Client: A tryptophan sits on the last helix of my target, DNA protection during starvation protein 2, and my two-helix minibinder is modelled lying across it.

The target sequence is: MKPNIGLSDKQRAGVVEILNTLLADEYVLYTKTRNYHWNVVGPRFNELHRFFQEQYEALDEVVDAVAERVRALGGEALGTLTEFLKRTRLKEHPGRYPEARAMLANLLEDHEAIIRHLRADLETCAEKYRDMGTNDFLTELMQRHEKMAWMLRAFLEEE

The starting binder is: SEEEREAERRRFMRASSEPFDELKAAAEEYMDVREERRRARGLSPEEEEAFDEREAELYRELKSARKAYFKVDRAYQKWYKENR

Modelled complex:
Amino acid sequence: MKPNIGLSDKQRAGVVEILNTLLADEYVLYTKTRNYHWNVVGPRFNELHRFFQEQYEALDEVVDAVAERVRALGGEALGTLTEFLKRTRLKEHPGRYPEARAMLANLLEDHEAIIRHLRADLETCAEKYRDMGTNDFLTELMQRHEKMAWMLRAFLEEE
Amino acid sequence: SEEEREAERRRFMRASSEPFDELKAAAEEYMDVREERRRARGLSPEEEEAFDEREAELYRELKSARKAYFKVDRAYQKWYKENR
Repeated sequence: MKPNIGLSDKQRAGVVEILNTLLADEYVLYTKTRNYHWNVVGPRFNELHRFFQEQYEALDEVVDAVAERVRALGGEALGTLTEFLKRTRLKEHPGRYPEARAMLANLLEDHEAIIRHLRADLETCAEKYRDMGTNDFLTELMQRHEKMAWMLRAFLEEE
Repeated sequence: SEEEREAERRRFMRASSEPFDELKAAAEEYMDVREERRRARGLSPEEEEAFDEREAELYRELKSARKAYFKVDRAYQKWYKENR
């Protein structure tokens, strides 16, 4: 049944496109974080193992929230690895298991890319599609990513 | 020797564990207080001042924890390059 929630079909379709592209990015980042959780080695193994798990568990919640938002707008959520890989703007590094410092840096770079996209997309949702609900949703997700990026950054910079 | 390198690696692992956990906790607590403040509505001047004081205290703790952590991390990175 098509939602009758004060957005046109065109408005909902535009927002769904934004959300599904984000969903692909979120799922790839979730997967990369899980991959590093499995493969981290070195003197900080126990701590990083737990830390990466906390990060991907938070991302799992984000993935679910984005997919549910797509459904709330009457869209179909992307749900296959093939679809995620076709849509994502993130890069994977198959077969590469860098040292822990590089793992942290790679994840931080991805979070920051997503944050930049969220910052632009939340404006597009409000201004082009008049969807203030999704604007607010993306703003909250941006802040969650900023916190996760802050935590990664804490271990990468000397001050 | 392999045994000497493994023993030295274990020493660095033990020395880095507590500073890592302290830095993680300090970073989390600082961001949690900032999130709490951001979500609050209608703060009084007294509440604003209390947040200012708590954020400053936590930031100082965070800086101290980062310094301790990176002191150990730099020592390990130097050792690792010399023993690759």

Consultant: That is the target's Trp150, with Met151 and Phe155 nearby and charged residues around them. All structures and outcomes here are computed predictions, not measurements. Each mutant is compared with the reference, the best design so far.

Client: Is there any binding benefit from Phe20→Gln in the binder?

Consultant: None; it's a large predicted liability. Phe20, on the first helix, rests against the target's Arg44, Glu47, Leu48 and Phe155. The mutant has no reliable pose, probably because a polar amide cannot replace a ring against leucine and phenylalanine.

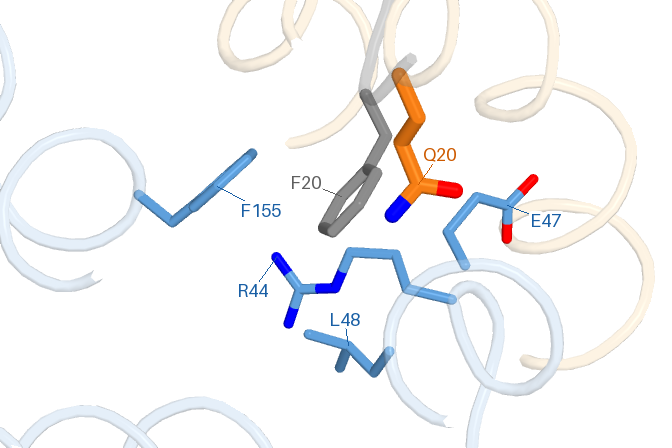
Phe20→Gln overlaid on the reference pose, with the old side chain gray, the new one orange, and target Arg44, Glu47, Leu48 and Phe155 blue. These views use one predicted model apiece and draw its polar contacts as dashes; some don't hold up in repeat predictions, and the text doesn't count them.

Client: Is Glu28→Gln with Arg74→Gly bad news?

Consultant: Yes, predicted binding suffers badly, with no dependable pose. Glu28 lies against target Met151, near the like-charged Glu54, while Arg74, on the second helix, pairs with target Glu158. Glycine removes that salt bridge and may loosen the helix, but the two changes can't be separated.

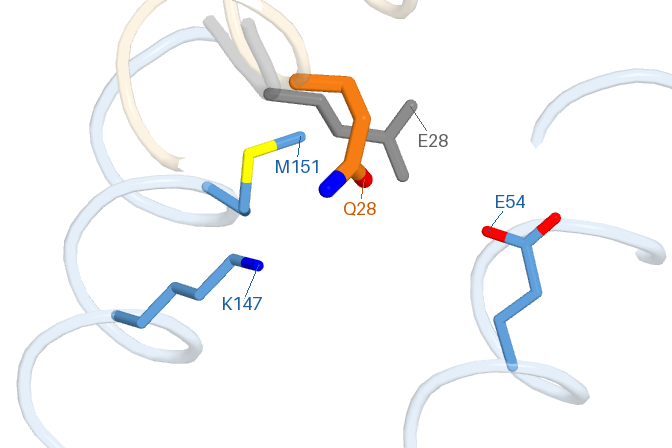
Glu28→Gln overlaid on the reference pose, with target Glu54, Lys147 and Met151.

Client: What is the impact of Glu28→Met alone?

Consultant: Predicted binding strength is essentially unaffected. Methionine keeps the contact with target Met151, adds Lys147 and removes the charge near Glu54. The acid seems dispensable here, which casts some suspicion on Arg74→Gly in the previous mutant.

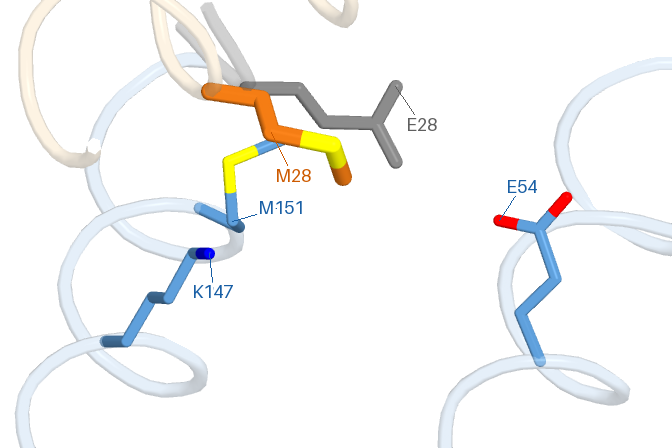
Glu28→Met with target Glu54, Lys147 and Met151.

Client: Would Gln77→Thr be a gain or a loss?

Consultant: A predicted gain, and this becomes the reference. Neither side chain at this second-helix position touches the target steadily. Elsewhere, binder Met13 leaves target Pro43, Phe20 leaves Arg44, and Asp21 is no longer close to the like-charged Glu47. The contacts offer no clear explanation.

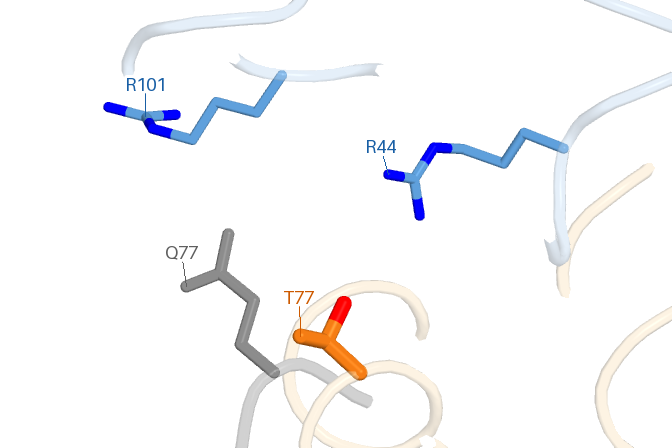
Gln77→Thr with target Arg44 and Arg101.

Client: True or false: Lys24→Tyr with Glu35→Leu would favor binding.

Consultant: False; the pair is predicted to disfavor it strongly, leaving no trustworthy pose. Lys24 lays its chain along target Phe51, Met151 and Phe155 and forms a salt bridge with Glu54, whereas Glu35 only grazes Lys147. Replacing the lysine with a bulky, uncharged ring is the likelier cause, though it isn't isolated.

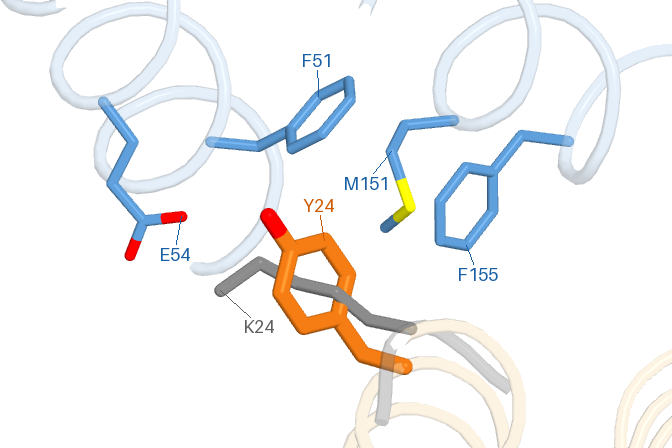
Lys24→Tyr overlaid on the reference pose, with target Phe51, Glu54, Met151 and Phe155.

Client: Does Arg39→Lys bring any benefit?

Consultant: No benefit and no harm is predicted. Arg39, late in the first helix, only brushes target Glu140 in this reference, and lysine makes no lasting contact. Binder Leu23 also loses touch with target Ala154. Neither contact appears to count for much.

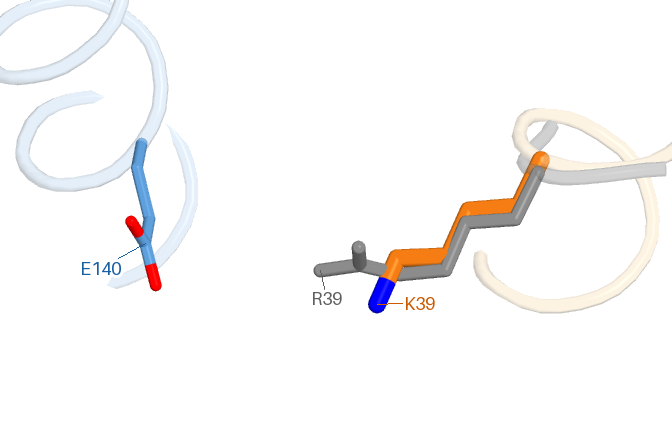
Arg39→Lys with target Glu140.

Client: Is Leu23→Phe with Phe70→Tyr bad news?

Consultant: Yes, modelled binding falls sharply and no convincing pose emerges. Leu23 meets target Ala154 and Phe155 from the first helix; Phe70 meets Phe155, Leu156 and Glu157 from the second. Both changes add bulk around the same target ring, so crowding is plausible, but either could be responsible.

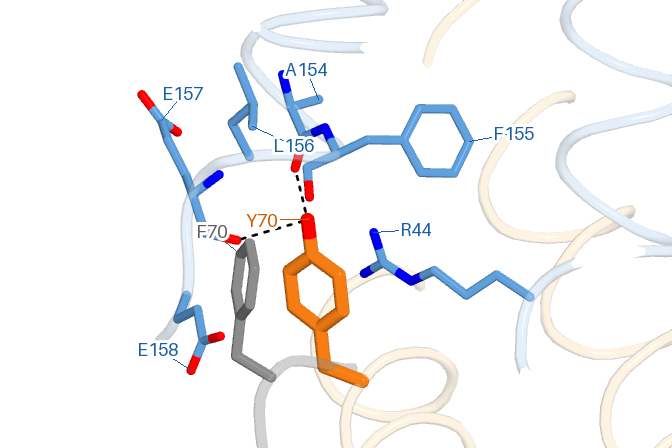
Phe70→Tyr with target Arg44, Ala154, Phe155, Leu156, Glu157 and Glu158.

Client: How does Met31→Gln with Thr77→Ser affect binding strength?

Consultant: It decreases greatly in the prediction. Gln31 still reaches target Lys147 and Trp150, as methionine does, and position 77 stays out of steady contact. However, the pose shifts, and binder Leu23 loses target Ala154. An amide may be a poorer partner for tryptophan, although the serine could also contribute.

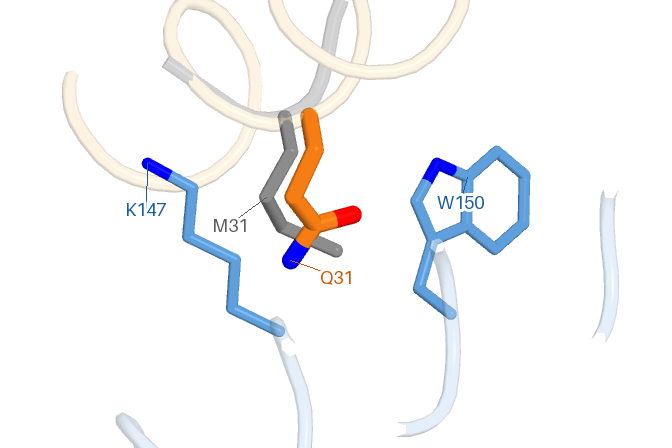
Met31→Gln with target Lys147 and Trp150.

Client: Is Met31→Phe a gain or a loss?

Consultant: A computed gain, so it joins Thr77 in the reference. The ring keeps target Lys147 and Trp150 and extends to Glu146. Binder Glu28 gains a salt bridge with Lys147, and Arg66 picks up Glu158, while Leu23 and Arg66 lose their contacts with Ala154. A broad nonpolar face probably suits the tryptophan and the lysine's hydrocarbon chain.

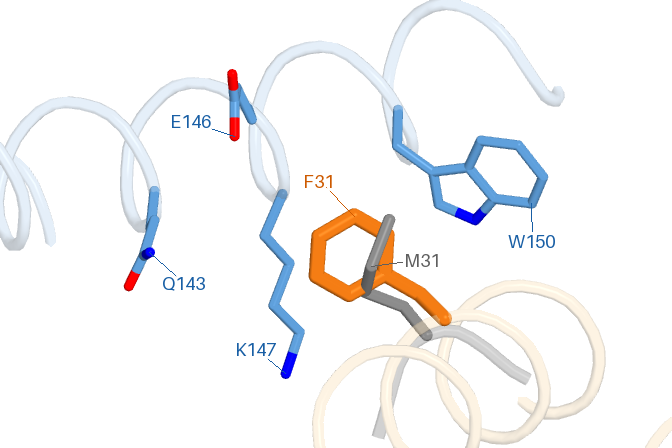
Met31→Phe with target Gln143, Glu146, Lys147 and Trp150.

Client: True or false: Tyr30→Glu would favor binding.

Consultant: False; predicted binding is about the same. Glutamate still lies against target Trp150, though binder Leu62 loses that tryptophan and Phe70 loses target Leu156. Position 30 apparently doesn't need a ring.

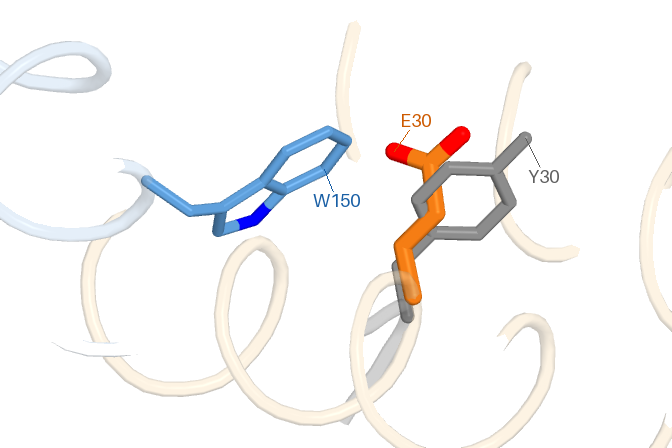
Tyr30→Glu with target Trp150.

Client: Is anything gained from Leu23→Ala?

Consultant: No, it's a major predicted liability. Leu23 sits against target Phe155, and with alanine the binder has no well-defined pose. A lone methyl group likely leaves a gap beside the ring.

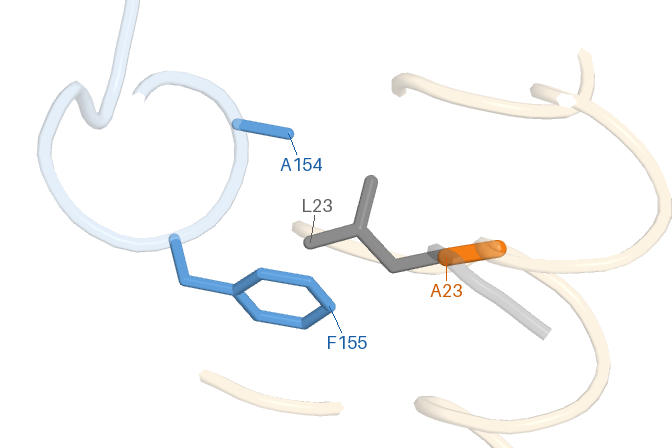
Leu23→Ala overlaid on the reference pose, with target Ala154 and Phe155.

Client: Is Glu53→Ala with Arg66→Lys bad news?

Consultant: No, good news: predicted binding rises, and both changes enter the reference. Binder position 53 has no steady target contact either way. Lys66, on the second helix, keeps arginine's hydrogen bond to the backbone of target Glu157 and its contact with Glu158, and trades Glu159 for Ala154. Binder Tyr80 loses target Gly42 and Pro43. Lysine may fit this acidic tail better, but neither change can take the credit alone.

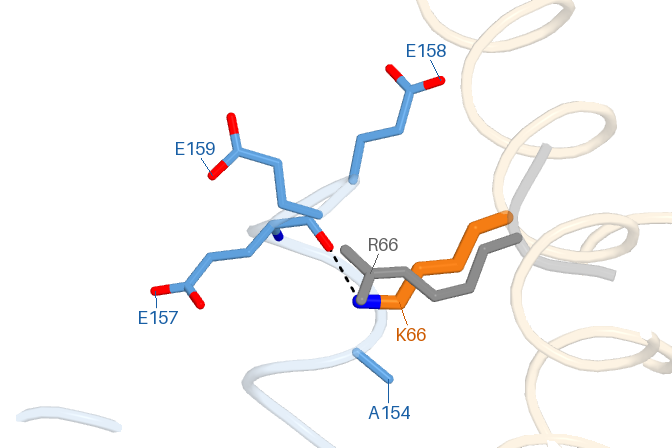
Arg66→Lys with target Ala154, Glu157, Glu158 and Glu159.

Client: What is the impact of Leu23→Ala on this reference?

Consultant: Predicted binding strength again drops steeply. This time there is a pose, with alanine still touching target Phe155. Binder Met13 gains target Asn46 and Asp73 gains packing against Arg44, but Glu28 loses its salt bridge with Lys147 and Lys66 loses Glu158. Merely touching the ring seems no substitute for filling the space beside it.

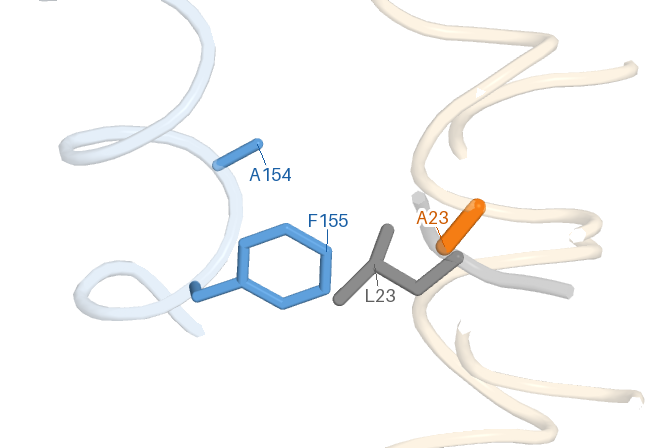
Leu23→Ala with target Ala154 and Phe155.

Client: Would Tyr80→Trp be a gain or a loss?

Consultant: Neither, by the prediction. Tyr80, near the end of the second helix, has no stable contact in this reference, while tryptophan reaches target Gly42 and Pro43. Extra contact with that loop seems to add little.

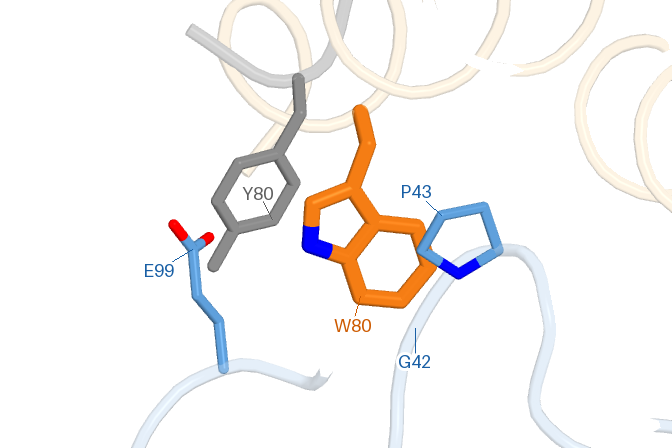
Tyr80→Trp with target Gly42, Pro43 and Glu99.

Client: True or false: Arg39→Lys together with Tyr80→Trp would favor binding.

Consultant: False; binding is expected to stay level. Arg39's hydrogen bond to target Gln143 dwindles to a glancing touch with lysine, and Trp80 again meets Gly42 and Pro43. Each change is also neutral alone, so both positions look peripheral.

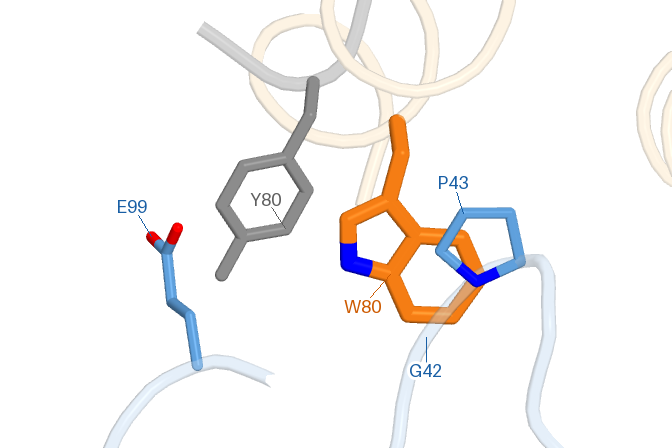
Tyr80→Trp in the double mutant, with target Gly42, Pro43 and Glu99.

Client: Which design comes out best?

Consultant: The one carrying Met31→Phe, Glu53→Ala, Arg66→Lys and Gln77→Thr. It is predicted to bind far better than the start, with a confidently modelled interface.

Its sequence is: SEEEREAERRRFMRASSEPFDELKAAAEEYFDVREERRRARGLSPEEEEAFDAREAELYRELKSAKKAYFKVDRAYTKWYKENR

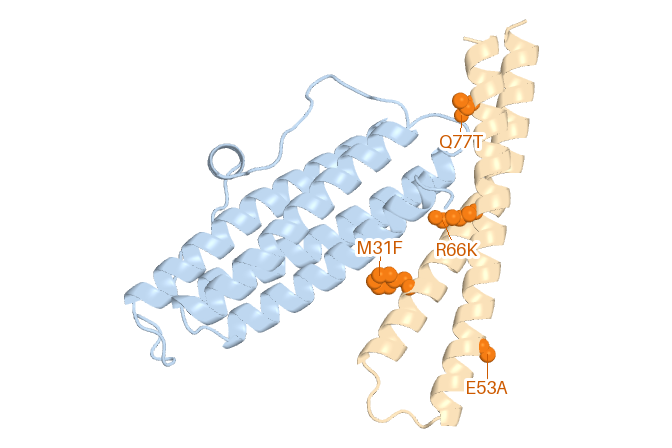
The final complex, with the target pale blue, the binder pale orange, and side chains that differ from the start as orange spheres.

Client: So what does this target want from a binder?

Consultant: The predictions favor close nonpolar packing around target Phe155 and Trp150. That means phenylalanine at binder position 20 and leucine at 23, the two best supported by single changes, plus phenylalanine at 31 against Trp150 and Lys147. Phe70 is worth keeping, though the evidence comes from a paired change.

Around that core, the best design matches charges: binder Lys24 with target Glu54, Arg74 with Glu158, Asp21 with Arg50, Asp73 with Arg44, and Glu28 and Asp32 with Lys147. Lys66 hydrogen-bonds to the backbone of the target's tail. Thr77 and Ala53 are retained without a contact to explain them, and positions 28, 30, 39 and 80 tolerate at least one alternative.

The predictions argue against glutamine at 20 and alanine at 23. Less certainly, because these changes come in pairs, they discourage extra bulk around target Phe155, glutamine at binder position 31, and giving up the positive charges at 24 and 74.